A minibinder against an RNA pseudouridine synthase

The starting design was a helical minibinder of 92 residues, set mainly by its third helix against an RNA pseudouridine synthase from Porphyromonadaceae, or possibly one domain of it. All structures and binding outcomes here were predicted by computer, with no affinity measurements behind them.

Target: MTSISTPKQPVRAERIAVPGGRKPLLRLYVDAGHPTTLLAFLIEALPDKSRTTVKQLLHDRFIAIGTEPTTQFDAPLQPGDTVNIHPAPLPKTLTHKQIDILYQDEYLLVIHKEAGLPTVASGEEKDKTALRLLSEHLKSFNPLAKVYHINRLDKDCAGFVVFAKSAELQCELSDHWQNYVRQQLFAAVLEGAPRESEGILMPPAPEEKKGKGKDSRAKKARTTRSTPRSEEDQAAGRAEWHVISEGNGRTLLSISLLAGRNNRLRRQLSALRLPIVGDWRNGSPEKDLGRVALEGTRLSFVHPVTKKLLDFRQPIPPLFRKLLKSTAPRPRAAKSPAAKSKKN

Starting design: MSEEELRKKVLALIDEMEKKLAAEGDKYKDNLAILKEARADVEKATSKTFSPVVRMLYFFLKFSNIPPVQEYLDPMYKLFKKAERRAKRARR

Structure prediction before any mutation:
Amino acid sequence: MTSISTPKQPVRAERIAVPGGRKPLLRLYVDAGHPTTLLAFLIEALPDKSRTTVKQLLHDRFIAIGTEPTTQFDAPLQPGDTVNIHPAPLPKTLTHKQIDILYQDEYLLVIHKEAGLPTVASGEEKDKTALRLLSEHLKSFNPLAKVYHINRLDKDCAGFVVFAKSAELQCELSDHWQNYVRQQLFAAVLEGAPRESEGILMPPAPEEKKGKGKDSRAKKARTTRSTPRSEEDQAAGRAEWHVISEGNGRTLLSISLLAGRNNRLRRQLSALRLPIVGDWRNGSPEKDLGRVALEGTRLSFVHPVTKKLLDFRQPIPPLFRKLLKSTAPRPRAAKSPAAKSKKN
Amino acid sequence: MSEEELRKKVLALIDEMEKKLAAEGDKYKDNLAILKEARADVEKATSKTFSPVVRMLYFFLKFSNIPPVQEYLDPMYKLFKKAERRAKRARR
Repeated sequence: MTSISTPKQPVRAERIAVPGGRKPLLRLYVDAGHPTTLLAFLIEALPDKSRTTVKQLLHDRFIAIGTEPTTQFDAPLQPGDTVNIHPAPLPKTLTHKQIDILYQDEYLLVIHKEAGLPTVASGEEKDKTALRLLSEHLKSFNPLAKVYHINRLDKDCAGFVVFAKSAELQCELSDHWQNYVRQQLFAAVLEGAPRESEGILMPPAPEEKKGKGKDSRAKKARTTRSTPRSEEDQAAGRAEWHVISEGNGRTLLSISLLAGRNNRLRRQLSALRLPIVGDWRNGSPEKDLGRVALEGTRLSFVHPVTKKLLDFRQPIPPLFRKLLKSTAPRPRAAKSPAAKSKKN
Repeated sequence: MSEEELRKKVLALIDEMEKKLAAEGDKYKDNLAILKEARADVEKATSKTFSPVVRMLYFFLKFSNIPPVQEYLDPMYKLFKKAERRAKRARR
């Protein structure tokens, strides 16, 4: 070993700034003539670190081949591969029947949640929530990991849930979701049928204000002019819908959120006498489905740091289409004449 | 301050940050590409989209923690707050 050719860099290495990170990513380039297995390559690429230290980095999940994390000491390498040493541990894949992790980086985590699992704790239900399971998963290899929900879905609904890995990012995304979101679609199966093939779900209308009487002009003036919270509630409630198909006295809708949030869809549809199938607390006679037939089918939003458009899709559940097919429904009043006469 | 004056000041900060990152060679090439896209977004922003665009640029800088441009975080914060105040006053 010569002094000029010290073993500092027998493998080409590049330090890459990581958005939001203090330490850079170290990218190592695999060429012909380099070791063809991961541990041997890392030992040659990191001559200043002991074999034990290199093994620990691998075991503790700091290493990826390209974008694929691995702990396999003998993972094969080919010329043209990159081996990346990350500044923080890479998360393991979570295996759970009601959660599918769709996207994860150092800032965000996106899942698909099945019906039957709460997003967050409510009262005393802390042990079986998506937030709790994800937090325990991340802490299993990084005890300082934090995860915070951006949105939530009701326990009996399914769809996409976004989590931030810092409180500051959670606050920005939660408070300004409308700046980041680009598309949100839901599918719902309704009891009955709407009169039109499309329409809008809106927050409570001004005519409710007319019917409330004339309490306090000073209070009315403040709430209607200086309170942006009322406008935010209206924006959060606005959704556009269209009929996809009908059958068995039921209707499958597509619902698009225009303003980013609406946590009142179930109640808005119930107020139109079109409760979502399975939503027995809101007027559906169906108590045995075990869920509400409401599913988030698309979510797209701009990543706050990488600026890339993240786009998540799920097909309409086959169950929803089955809910439109016979058998003969139990004898219950239905709006079949109005649903059948869409021309009016 | 008019939206046009704010736009020019934001673009001037972006120009300075691009120069600082370019001076570091390829070390910050991904951040530089994002700044170039942000410049285009600021240039295209309408009166309805300007404030959100500047806010999103500020929070990109805040969360990315890019050492060569850290000094621009406070000036950008002030400009985004001015853009938000102006947008609230212009709202009809």

Along that helix, binder residues R55, F59, K62 and F63 faced the target's helical stretch from E168 to H176, while P52 and M56 lay against target N179. Binder F60, with I34 from the second helix, covered the target's V305 to K307 segment.

The first variant was M56→V. The methionine touched target N179, Y180 and V302 and hydrogen-bonded to K307 through a backbone atom. Predicted affinity stayed about level, so the starting design remained the current lead. Valine kept N179 and Y180 but gave up the other partners, the pose shifted, and binder I34 left target T306. The long side chain seemed dispensable.

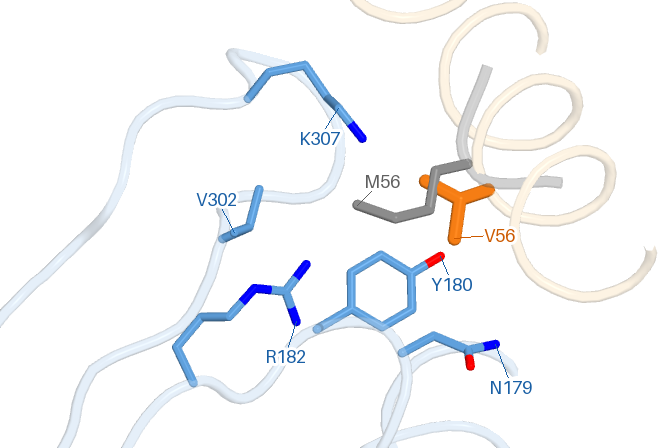
M56→V near target N179, Y180, V302 and K307, with the old side chain gray, the new one orange and target residues blue. Dashes in these pictures mark polar contacts in a single prediction; the discussion ignores those that don't recur across predictions.

Next came I34→Y, where isoleucine rested on target T306 and K307. The modelled interaction got much weaker. No reliable pose emerged, perhaps because the ring was too large for that spot.

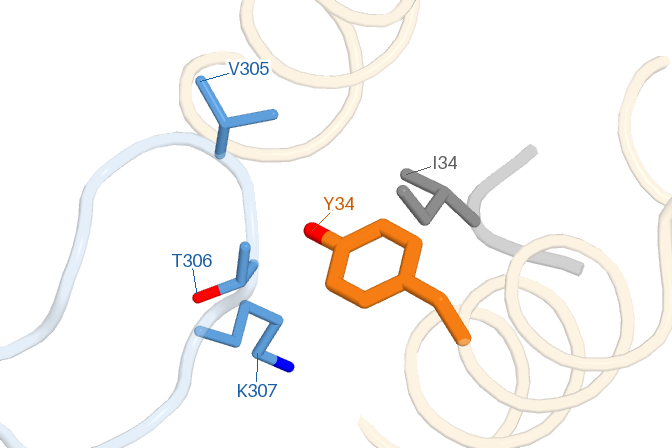
I34→Y beside target V305, T306 and K307.

N65→E changed a binder loop residue with no lasting target contact. This was a predicted gain, and it became the current lead. The glutamate formed a salt bridge with target R22, plausibly adding an attraction that neutral asparagine could not offer.

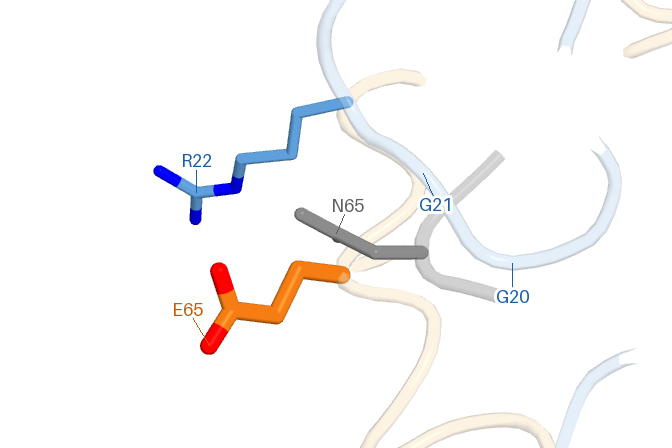
N65→E with target G20, G21 and R22.

S64→H replaced a serine that only grazed target V305. Predicted affinity fell sharply, and the binder could not be placed with confidence. There may have been little room beside the target's loops.

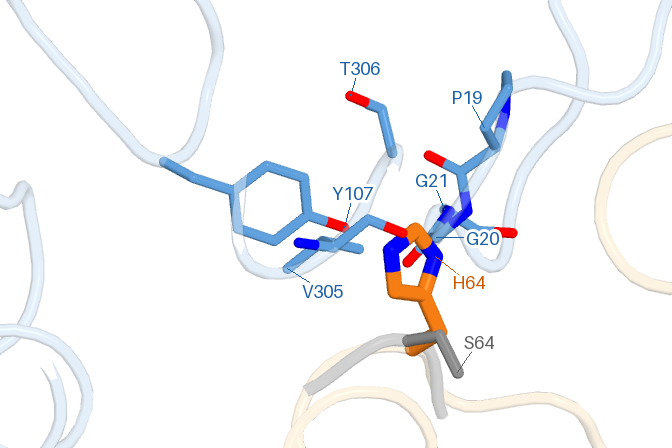
S64→H laid onto the earlier pose, near target G20, Y107 and V305.

R55→M followed. The arginine lay against target E172 and H176, forming a salt bridge with the first and a hydrogen bond with the second. The variant was a far poorer predicted binder, with no dependable pose. Methionine is long and flexible too, but presumably could not supply those polar bonds.

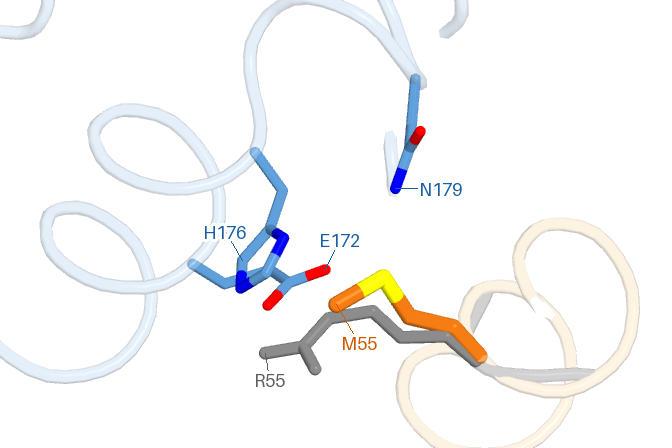
R55→M laid onto the earlier pose, with target E172, H176 and N179.

R55→I put a branched side chain in place of that same partner of E172 and H176. A large predicted loss resulted, again without a settled pose. Nonpolar packing alone seemed insufficient here.

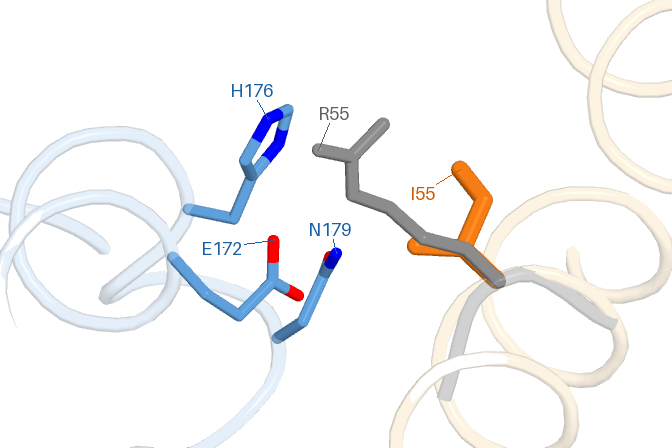
R55→I laid onto the earlier pose, with target E172, H176 and N179.

R92→P altered the binder's last residue, which had no regular contact with the target. The modelled interaction was essentially unchanged, and the current lead stood. Proline found no partner either, as might be expected of a free end.

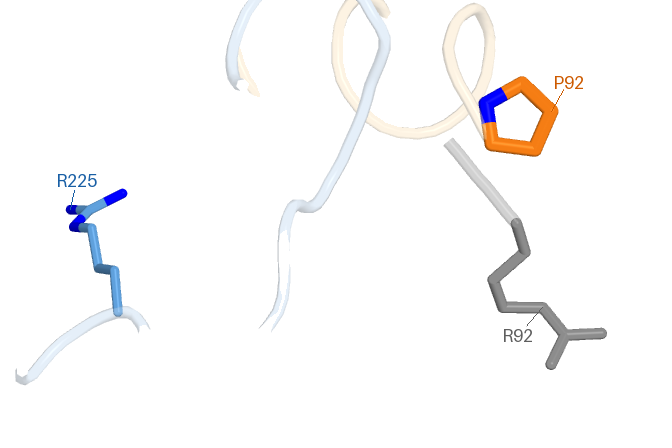
R92→P with target R225.

In F60→W, the outgoing phenylalanine packed against target V305 and K307. Predicted affinity increased, and the replacement was carried forward. Tryptophan kept that packing and added a hydrogen bond to the V305 backbone, although binder F63 lost touch with V305. The likely advantage was the ring NH, a donor that phenylalanine lacks.

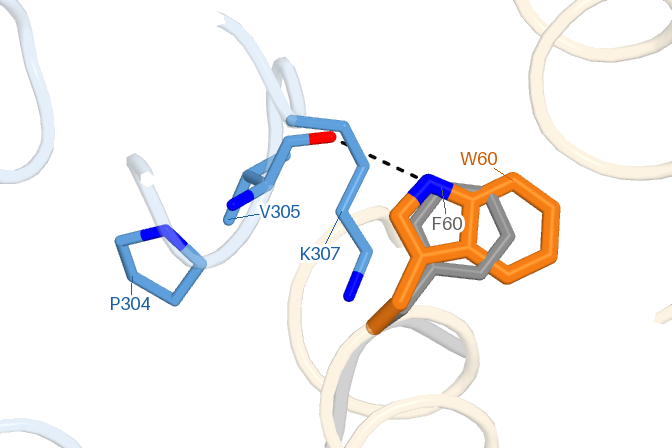
F60→W against target P304, V305 and K307.

M56→V was then tried with E65 and W60 in place. Here the methionine touched target N179 and Y180 and retained its backbone-mediated bond to K307. The modelled interaction got stronger, making this the current lead. Valine again kept only N179 and Y180, and binder I34 again left T306. These contacts did not explain the gain, but the contrast with the first attempt suggested that a replacement's value depends on its surroundings.

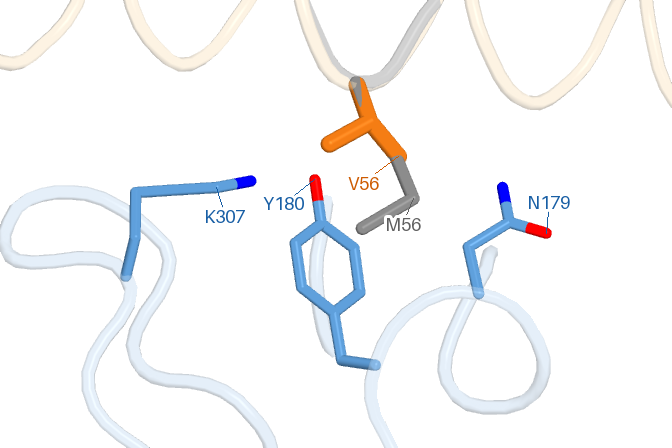
M56→V near target N179, Y180 and K307, with the old binder laid onto the new pose.

F59→Y added a hydroxyl to a ring lying against target E172. Predicted binding was much weaker, and no convincing pose was found. The hydroxyl may have been crowded, or buried without a suitable partner.

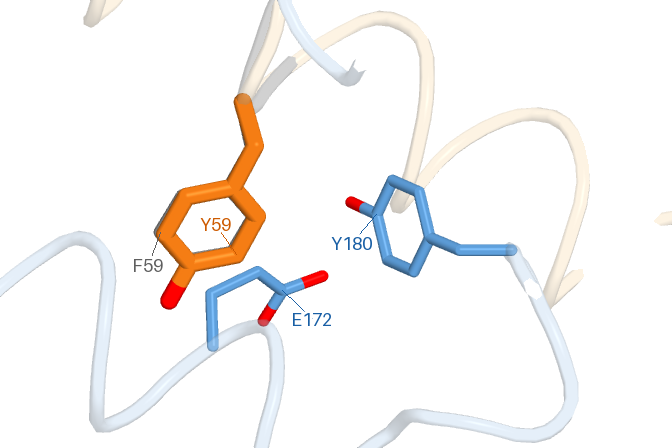
F59→Y laid onto the earlier pose, with target E172 and Y180.

The next variant was D30→T/P52→D/V53→T/W60→F. Binder D30 and V53 had no persistent contacts, P52 brushed target N179, and W60 held V305 and K307. The combination was a poorer predicted binder. Neither threonine engaged the target, D52 packed against N179, and F60 kept its packing without the V305 hydrogen bond. Losing that bond probably contributed, given the earlier single replacement, though the others could have mattered too.

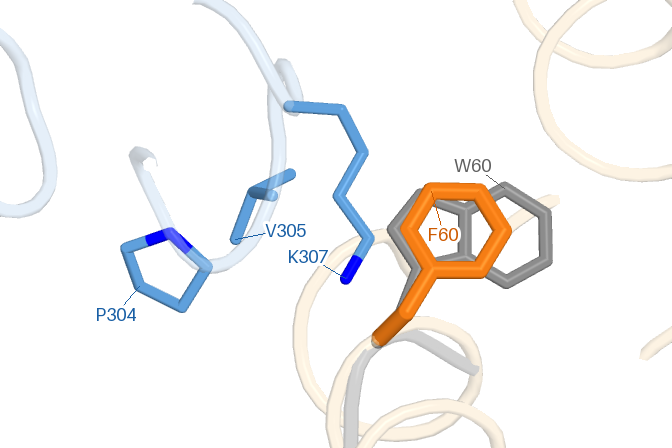
W60→F with target P304, V305 and K307.

V56→Q/W60→S/F63→V/R91→Y changed residues that were all in contact: V56 with target N179 and Y180, W60 with V305 and K307, F63 with E168 and L169, and R91 through a salt bridge with E232. Predicted affinity hardly moved, and the current lead was kept. The pose, however, was different. Q56 met target R273 and P275, S60 touched R273 and bonded to the A271 backbone, V63 lay on S270 and A271 with a backbone-mediated bond to R267, and Y91 was free. The tie therefore did not show that the original site tolerated these replacements.

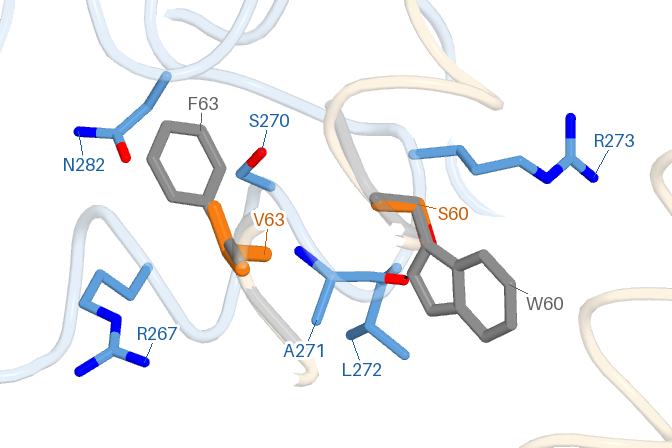
F63→V/W60→S near target R267, S270, A271 and R273, with the old binder laid onto the new pose.

R55→K/W60→G/S64→L/R91→K came next. Binder R55 had bonded to target E172 and H176, W60 had covered V305 and K307, S64 had skimmed G20 and V305, and R91 had paired with E232. The predicted loss was large, and no trustworthy pose remained. Removing the tryptophan ring and enlarging position 64 were both plausible causes, but no replacement could be blamed individually.

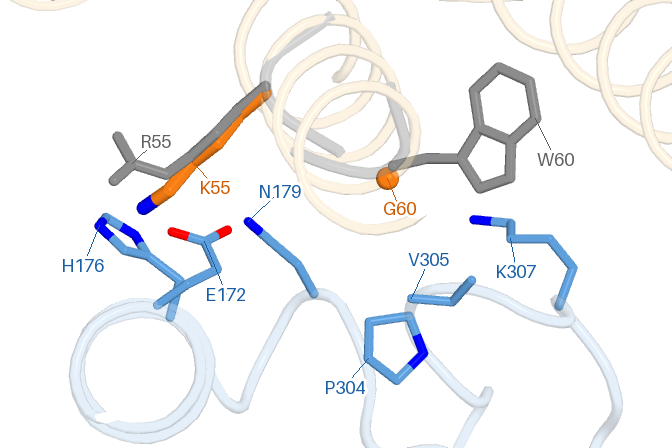
R55→K/W60→G laid onto the earlier pose, with target E172, H176, V305 and K307.

In A40→K/R55→Y/E65→G/I66→L, only R55 had steady contacts beforehand, those with target E172 and H176; E65 no longer held R22. This was a better predicted binder and became the current lead. Y55 hydrogen-bonded to both E172 and H176 and extended its packing to N179 and Y180, while the other new residues stayed clear of the target. As the pose shifted, binder P52 settled against N179, F59 gained L169 and P304, and K62 lost its salt bridge with E168. Tyrosine may have succeeded by combining polar bonding with a broad ring, which suggested that positive charge was not essential at 55. It was never tested alone, however, and the loop replacements might also have helped.

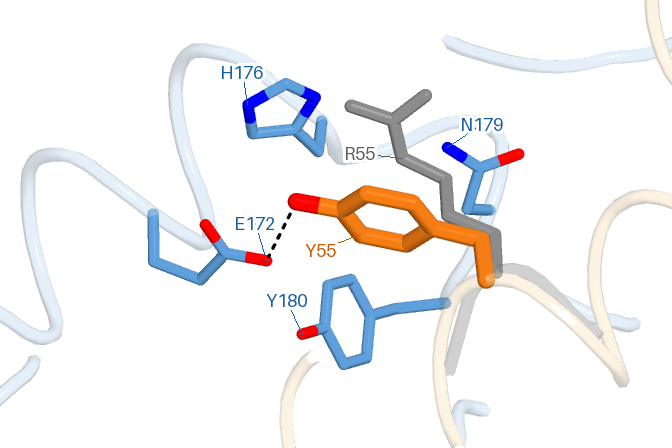
R55→Y with target E172, H176, N179 and Y180, the old binder laid onto the new pose.

V56→H replaced the valine resting on target N179 and Y180. Predicted affinity decreased steeply, and the pose became uncertain. Since flexible methionine and compact valine had both fitted here, a rigid, polar ring was probably a poor match.

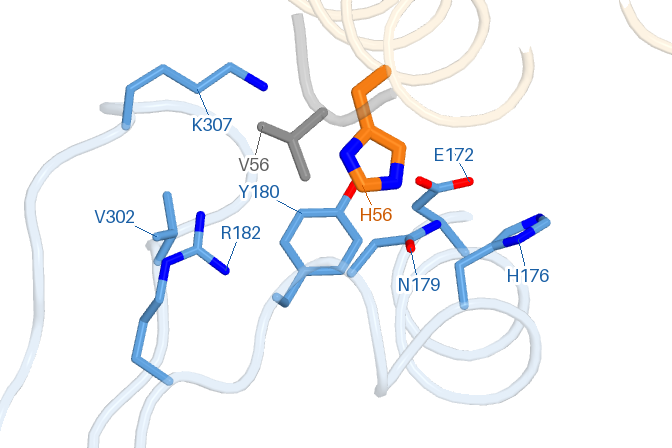
V56→H among target residues including N179, Y180, V302 and K307.

P52→N exchanged a proline packed against target N179. The modelled interaction got weaker. Asparagine nevertheless kept the packing and added a hydrogen bond to N179, and binder V56 gained V302, so the contacts did not account for the loss. Proline may have helped shape the start of the helix, which would also fit the variant containing D52.

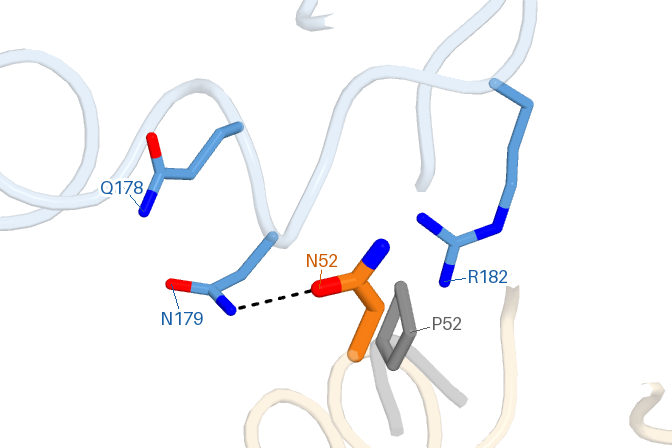
P52→N beside target Q178, N179 and R182.

The best design overall thus carried A40→K/R55→Y/M56→V/F60→W/N65→G/I66→L. It was a far better predicted binder than the start, with a confidently modelled interface.

Final design: MSEEELRKKVLALIDEMEKKLAAEGDKYKDNLAILKEARKDVEKATSKTFSPVVYVLYFWLKFSGLPPVQEYLDPMYKLFKKAERRAKRARR

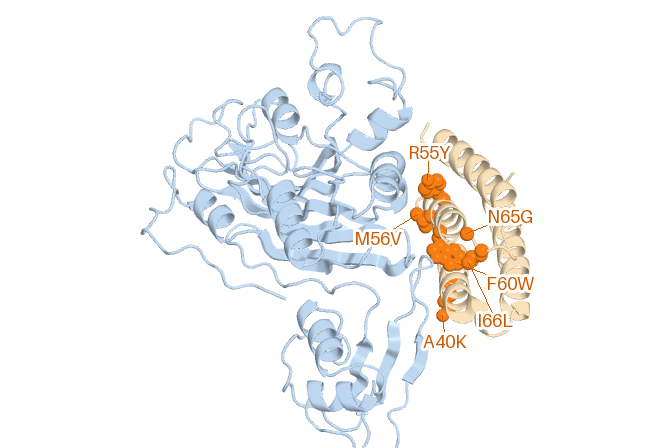
The whole final complex, with the target pale blue, the binder pale orange and side chains that differ from the start as orange spheres.

For this target, the predictions favored an interface carried by the binder's third helix. Position 55 did best with a large side chain able to hydrogen-bond to target E172 and H176, arginine or, in the final combination, tyrosine. Position 60 favored tryptophan, covering V305 and K307 while bonding to the V305 backbone. Compact, nonpolar P52 and V56 suited N179, with V56 also on Y180. Phenylalanine suited 59, against L169, E172 and P304, and F63 packed on Y107, E168, L169 and V305. At the edges, binder I34 rested on K307, and binder K88 paired with target E232, although binder E84 put a like charge nearby.

The predictions argued against purely nonpolar residues at 55, tyrosine at 34 or 59, histidine at 56 or 64, and asparagine at 52. They favored keeping the snug packing, with polar groups placed where the target offered a partner, though an extra hydrogen bond alone did not ensure a predicted gain.